The surface that this nanobody covers on its target, a PqqD family protein from Bacillaceae, spans several strands, their adjoining loops and a helical face. None of the binders here has been made or assayed, so every structure and binding effect is a prediction.

Target sequence: MKNYEYIETGNTAVVDIDGKDPVFLNETASSIIKMHINGTSLVDIKNKLMKEYSIPEGDLSEFEQQVEVTIKNFENMLESDA

Starting nanobody: DVQLVESGGGLVQPGGSLRLSCAASGFTFSDYLMGWFRQAPGKEREFIGGISLDDGDTYYAVSVKGRFTISRDNSKNTLYLQMNSLRPEDTAVYYCAAFKEDPGTGIYRPTYWGQGTLVTVSS

Computed backbone of the complex, before any changes:
Amino acid sequence: MKNYEYIETGNTAVVDIDGKDPVFLNETASSIIKMHINGTSLVDIKNKLMKEYSIPEGDLSEFEQQVEVTIKNFENMLESDA
Amino acid sequence: DVQLVESGGGLVQPGGSLRLSCAASGFTFSDYLMGWFRQAPGKEREFIGGISLDDGDTYYAVSVKGRFTISRDNSKNTLYLQMNSLRPEDTAVYYCAAFKEDPGTGIYRPTYWGQGTLVTVSS
Repeated sequence: MKNYEYIETGNTAVVDIDGKDPVFLNETASSIIKMHINGTSLVDIKNKLMKEYSIPEGDLSEFEQQVEVTIKNFENMLESDA
Repeated sequence: DVQLVESGGGLVQPGGSLRLSCAASGFTFSDYLMGWFRQAPGKEREFIGGISLDDGDTYYAVSVKGRFTISRDNSKNTLYLQMNSLRPEDTAVYYCAAFKEDPGTGIYRPTYWGQGTLVTVSS
């Protein structure tokens, strides 16, 4: 797994990954990723954001998928090239 | 079609200043996060800083913080890099990039690249 630095920039963040191009995270993605790198479980991340954002029942499935995809894409960026 | 074209590179003495421009076309410039990268000969490409959409939040790598300033003029579809107090280690080809969101993720990656402009800092 590659080393990285998580740098907050206002309500957003930059992730600077050794040996790779950086990425910018919008407000929602930075919230998700910050909790993830601090060890918060997927279930707890989803629950905290559903409460914070008052997600309507009709949108729950899409919201949960967004959280999962955001974390998955972040982990893929950290995969070693070797 | 998306194009990014850097200009303003050249030869400058240590301690000098240079301003680079990145002219953008083929997309709605104000909707994109923008950044500057550089690559010295034989080295990996280095991200040196970026700027968010309209609110002006900026990020700078430690190596350039305090010496370089990124700005944008959305009315001219142009990204700028003001480089002050230049050092020989700033010698590189400088590239601008536009960051595009991976759909539905809130994660923006550098996707469109310019051809680069050479900056040489030498006494």

Numbering is sequential along each chain, without an antibody scheme. Residues belong to the binder unless marked as the target's. Each trial builds on the best design so far and is compared with it.

## Trial 1: D55

Q: Is the D55->G variant predicted to bind worse than the starting design?

A: No, it is about equivalent, so the start stays. Neither aspartate nor glycine steadily contacts the target from this CDR2 position. Y59 loses its hydrogen bond to target D16, at no evident cost.

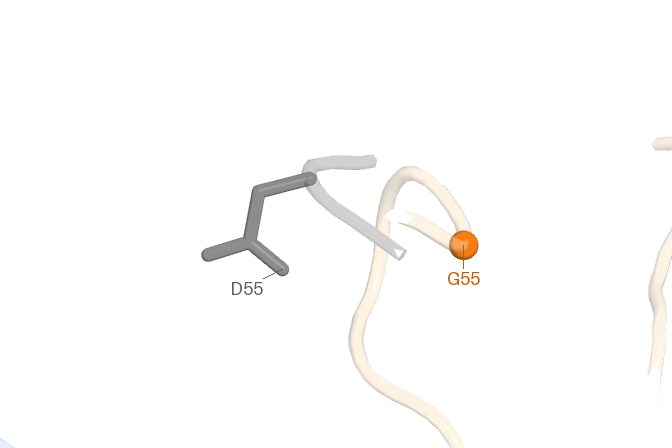
D55->G, old binder overlaid on the new pose, with no target residue near enough to draw; close-ups show old side chains gray, new ones orange and target residues blue. Dashes in these pictures mark polar contacts in a single prediction; the description keeps to bonds found in a majority of the models.

## Trial 2: G106

Q: Is G106->V tolerated without loss of predicted affinity?

A: No, much is lost. G106, in CDR3, forms a backbone-to-backbone hydrogen bond with target N26, whereas the valine variant cannot be placed reliably. A branched side chain may crowd the site or restrict the loop's shape.

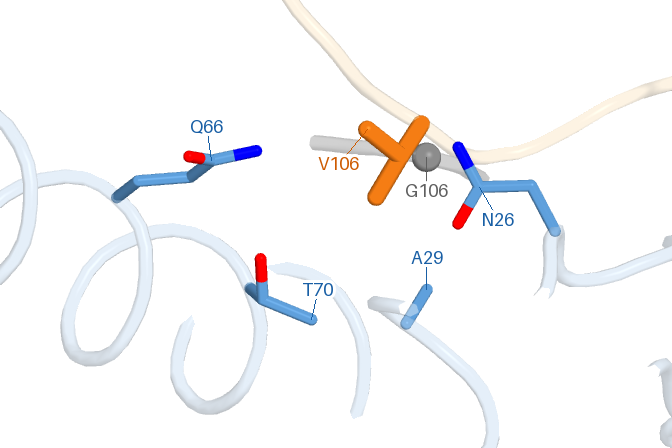
G106->V beside target N26, A29, Q66 and T70.

## Trial 3: D102 and G106

Q: Would D102->G with G106->R make modelled binding weaker or stronger?

A: Far weaker, most likely. Beforehand, D102 in CDR3 only grazes target N73, while G106 bonds to target N26. Afterward, no dependable complex emerges. Losing G106 may be enough, though the mutations are not separated.

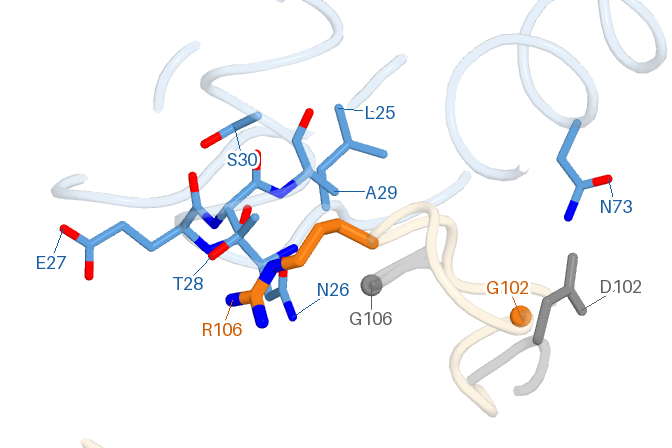
D102->G and G106->R overlaid on the earlier pose, near target N26, A29 and N73.

## Trial 4: G106 and I107

Q: Might G106->P with I107->V be expected to bind more poorly?

A: Yes, much poorer binding is expected. I107, in CDR3, nestles against target V23, L25, T70 and M77, but the variant's placement is uncertain. Proline removes a backbone hydrogen-bond donor and valine shortens a hydrophobic side chain; either could matter.

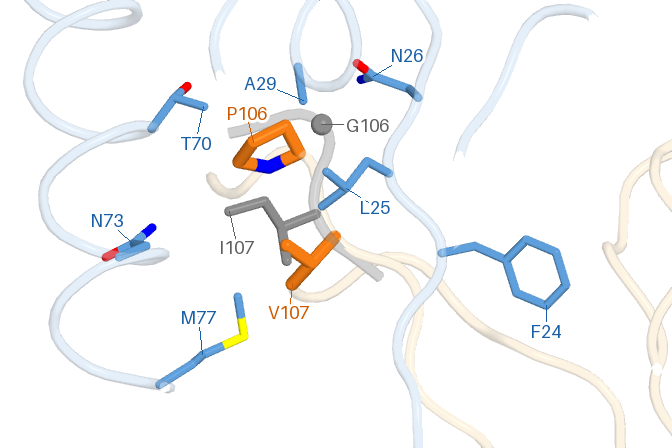
G106->P and I107->V near target L25, N26, T70 and M77.

## Trial 5: T105 and P110

Q: In which direction do T105->Q and P110->N push predicted binding?

A: Downward. In CDR3, position 105 trades a backbone hydrogen bond to target T70 for a bond to target N73. N110 keeps proline's contact with target D21 and adds a hydrogen bond, while Y59 loses its bond to target D16. The new polar contacts may not repay the cost of shedding water.

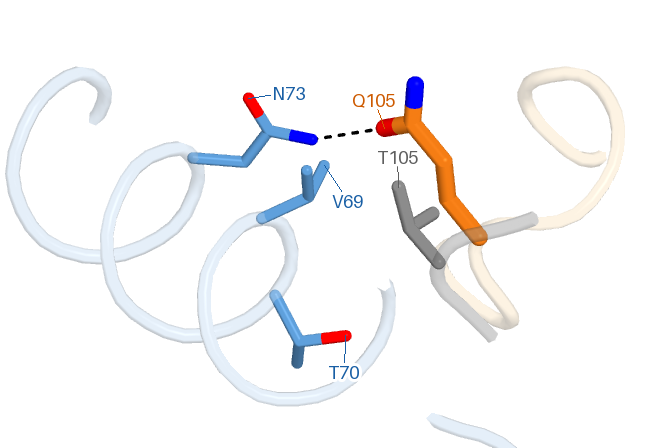
T105->Q beside target V69, T70 and N73.

## Trial 6: F99 and I107

Q: I need a binder at least as good as the best design so far. Does F99->V with I107->V clear that bar?

A: No, it is predicted to fall far short. In CDR3, F99 rests on target F24 and I107 bridges strand and helix. With two valines, no convincing arrangement appears, perhaps because too much hydrophobic bulk is gone.

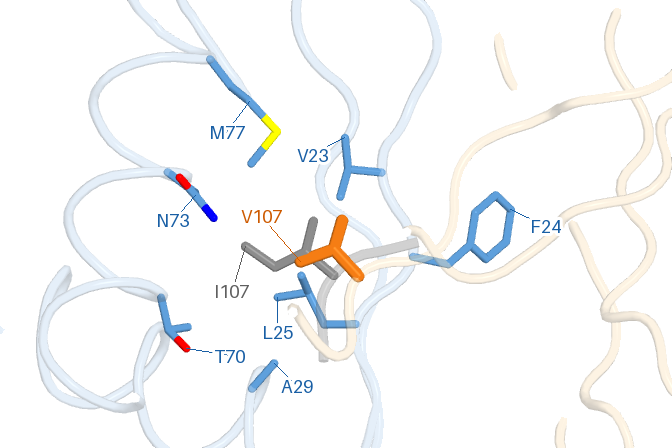
I107->V amid target V23, L25, T70 and M77.

## Trial 7: Y59

Q: Is the Y59->V variant predicted to be worse at binding?

A: No, it is roughly equivalent, and Y59 stays. This CDR2 tyrosine touches target I7 and V14 and hydrogen-bonds to target D16. Valine loses the bond but keeps the packing and reaches target F24, while T58 gains a backbone hydrogen bond to target T9. These changes may offset each other.

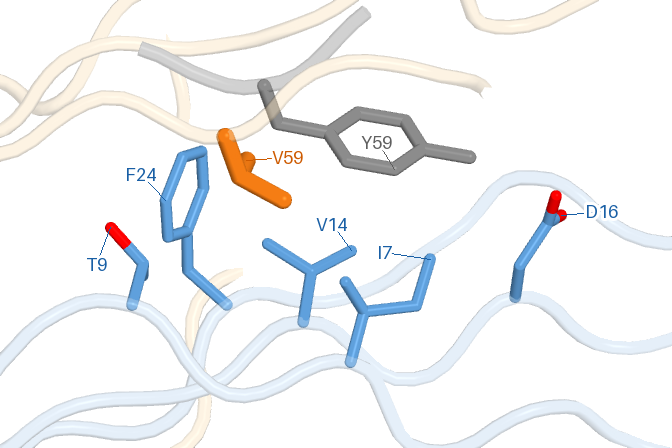
Y59->V near target I7, T9, V14, D16 and F24.

## Trial 8: G104

Q: Is G104->S tolerated without loss of affinity?

A: Yes, and predicted affinity even improves, so S104 is carried forward. Like glycine, this CDR3 serine only brushes target Q66 and T70, suggesting an indirect benefit. E101 gains a hydrogen bond to target N26 and T105 settles against target V69 and T70, although Y59 loses its bond to target D16.

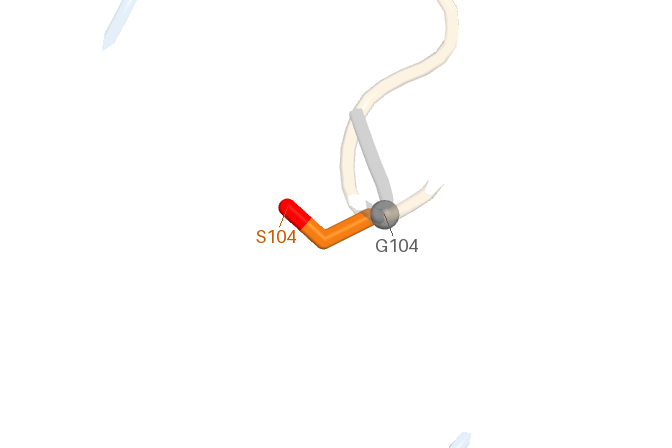
G104->S, with no target residue close enough to draw.

## Trial 9: R109 and P110

Q: Would R109->L with P110->Y bind more weakly or more strongly?

A: Far more weakly, by prediction. In CDR3, R109 hydrogen-bonds to target N73 and P110 lies against target D21; the variant has no trustworthy placement. The lost polar group, the added ring or both may be responsible.

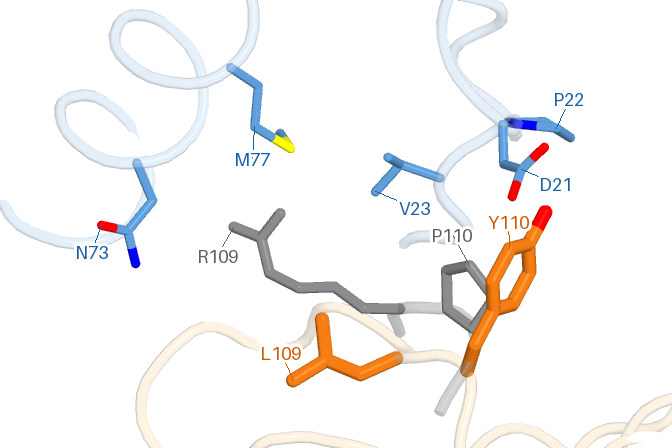
R109->L and P110->Y near target D21, P22, N73 and M77.

## Trial 10: P110

Q: Might P110->A be expected to bind more poorly?

A: No, predicted binding is similar, and P110 stays. Alanine gives up proline's contact with target D21, and F99 loses touch with target P22. Neither contact seems essential here.

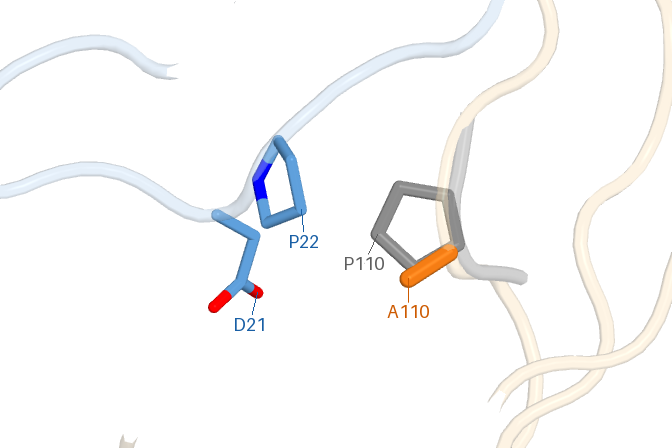
P110->A beside target D21 and P22.

## Trial 11: F99 and Y108

Q: Which way do F99->I and Y108->I push computed binding?

A: Steeply downward. Both CDR3 rings lie against target F24, and Y108 also pairs with its backbone. With isoleucines, the complex cannot be modelled confidently. Branched aliphatic side chains may be poor substitutes for aromatic packing here.

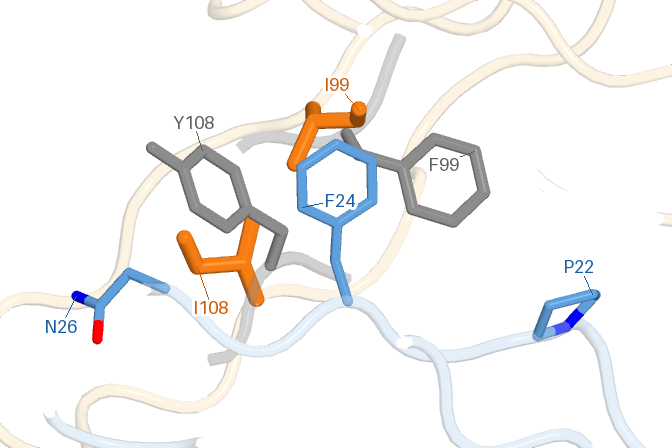
F99->I and Y108->I near target P22, F24 and N26.

## Trial 12: G106 and Y108

Q: Does G106->Y with Y108->F at least match the best design so far?

A: No, its predicted binding falls far short. The original residues pair with the backbone of target N26 and F24, while the variant finds no reliable fit. Trial 2 makes the glycine replacement the likelier cause, without clearing Y108->F.

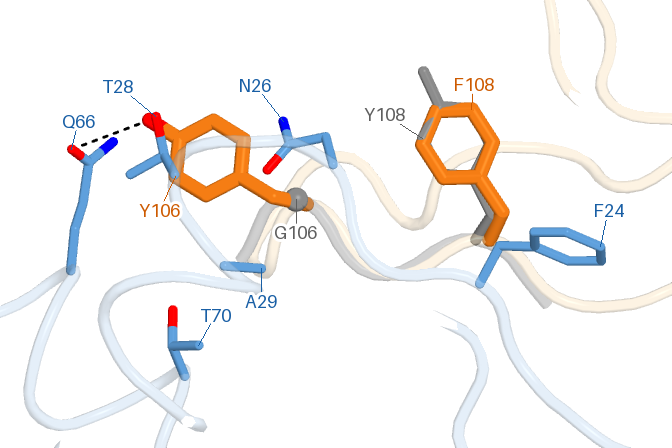
G106->Y and Y108->F near target F24, N26, A29 and Q66.

## Trial 13: Y59 and T105

Q: Is the variant with Y59->Q and T105->N a worse binder?

A: Yes, it is predicted to be far worse. Q59 preserves tyrosine's current contacts with target T9, T12, V14 and F24. N105, however, loses threonine's packing against target V69, T70 and N73 and its backbone hydrogen bond. E101 and R109 lose hydrogen bonds too. A loosened hold on the helix is plausible, though neither mutation is tried alone.

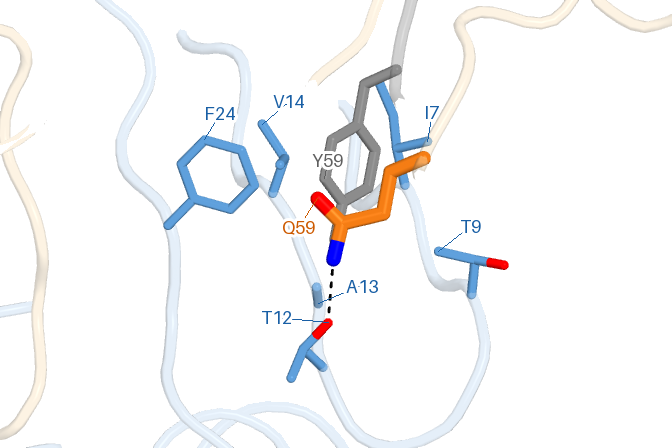
Y59->Q beside target T9, T12, V14 and F24.

## Trial 14: T105 and I107

Q: Are T105->H and I107->W tolerated without loss of affinity?

A: No, predicted affinity drops. Tryptophan keeps isoleucine's contacts with target V23 and L25 and adds target T70, N73, F74 and M77. Histidine gives up threonine's hold on the helix, merely skimming target N73, and E101 and R109 again lose hydrogen bonds. The broader packing apparently does not compensate.

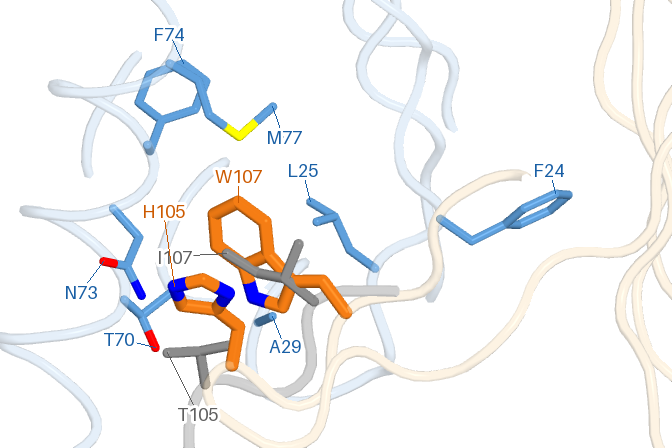
T105->H and I107->W near target L25, T70, N73, F74 and M77.

## Trial 15: G106 and Y108

Q: Would G106->F with Y108->F weaken or strengthen modelled binding?

A: Weaken it greatly, most likely. Both backbone hydrogen bonds survive, F106 adds packing against target N26, T28, A29 and Q66, and F108 touches target F24 and N26. These contacts do not explain the loss.

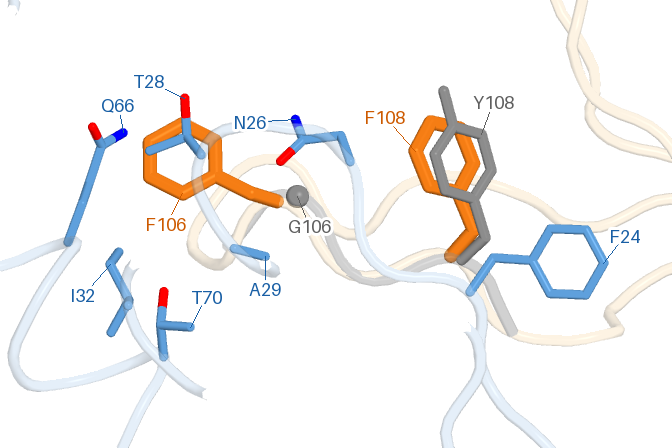
G106->F and Y108->F near target F24, N26, T28, A29 and Q66.

## Trial 16: L33 and E101

Q: Might L33->V with E101->G be expected to bind more poorly?

A: No, better binding is expected, and both mutations are carried forward. In CDR1, valine keeps leucine's contact with target F24; in CDR3, glycine loses glutamate's hydrogen bond to target N26. D57 gains one to target T12, while F47, F99 and W113 each lose some packing. The contacts do not clearly explain the gain, and neither mutation can take sole credit.

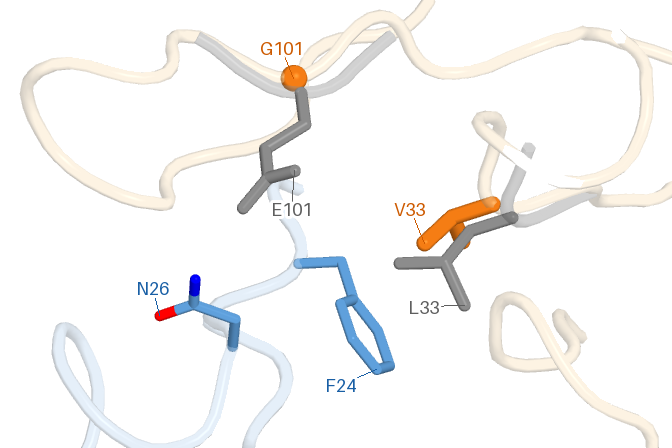
L33->V and E101->G near target F24 and N26.

## Trial 17: Y108 and P110

Q: In which direction do Y108->F and P110->A push predicted binding?

A: Downward. F108 retains tyrosine's contacts with target F24, but position 110 moves from target D21 to packing and backbone pairing with target P22. The binder shifts: R45 switches its salt bridge from target D21 to target D16, and D57 loses its bond to target T12. Since P110->A alone is neutral in an earlier design, the missing hydroxyl or the combination may be responsible.

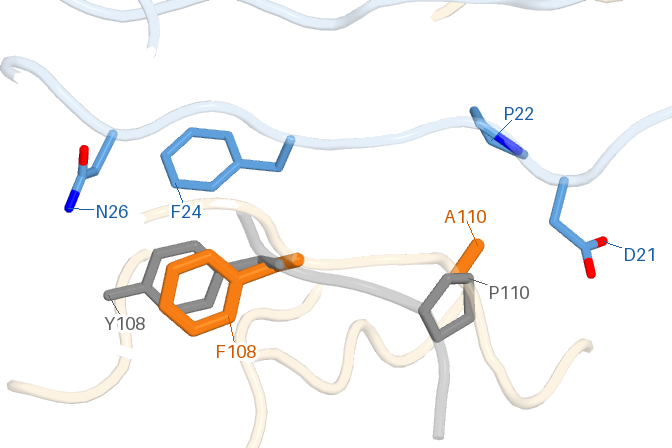
Y108->F and P110->A near target D21, P22, F24 and N26.

## Trial 18: G101 and S104

Q: I need to match the best design so far. Does G101->R with S104->G clear that bar?

A: Yes, it is predicted to surpass it, and both mutations are kept. Position 101 has no steady target contact before or after, and position 104 still only brushes the helix. D102 gains a hydrogen bond to target N73, D57 packs against target T12 and I107 against target T70, while T105 loses its backbone bond. The benefit may come from an adjusted loop shape.

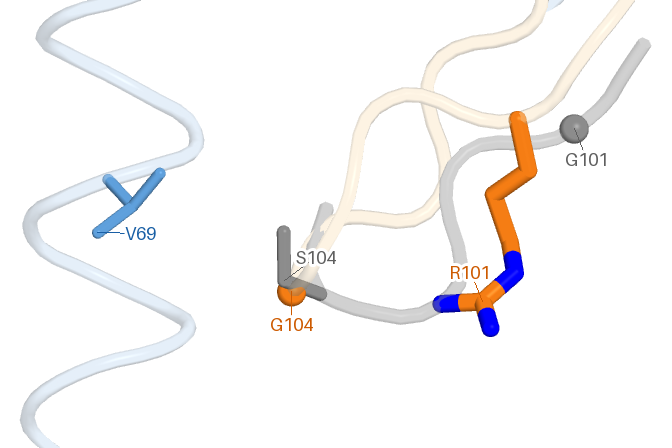
G101->R and S104->G, with target V69.

## What the target wants

The best design overall comes from trial 18: DVQLVESGGGLVQPGGSLRLSCAASGFTFSDYVMGWFRQAPGKEREFIGGISLDDGDTYYAVSVKGRFTISRDNSKNTLYLQMNSLRPEDTAVYYCAAFKRDPGTGIYRPTYWGQGTLVTVSS

It differs from the start by L33->V and E101->R, with position 104 back to glycine. Its interface is confidently modelled, and it is predicted to bind far better than the start.

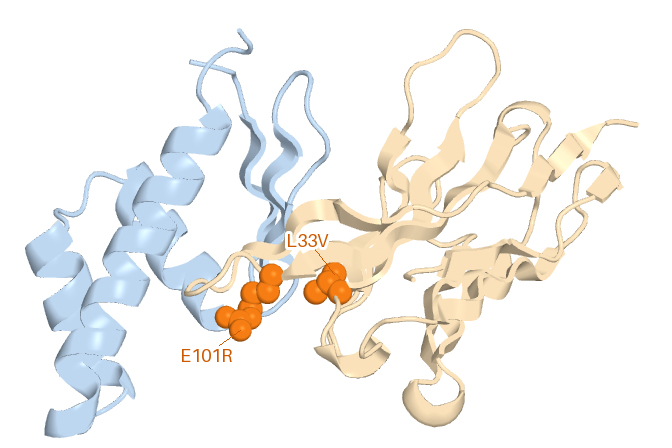
The final complex, target pale blue and binder pale orange, with side chains that differ from the start as orange spheres.

The predictions favor a CDR3 that pairs with the backbone of target F24 and N26, using glycine at 106 and tyrosine at 108. They also favor threonine at 105 against the helix, isoleucine at 107 between strand and helix, and phenylalanine at 99, although only the preference at 106 is isolated by a single mutation. Around this core, V33 meets target F24, framework F37 and F47 cover target P22, and R45 forms a salt bridge with target D21.

Positions 55, 59 and 110 individually accept glycine, valine and alanine, respectively. The predictions argue against any side chain at 106, against replacing both aromatics at 99 and 108, and against giving up threonine's fit at 105 for extra contacts elsewhere.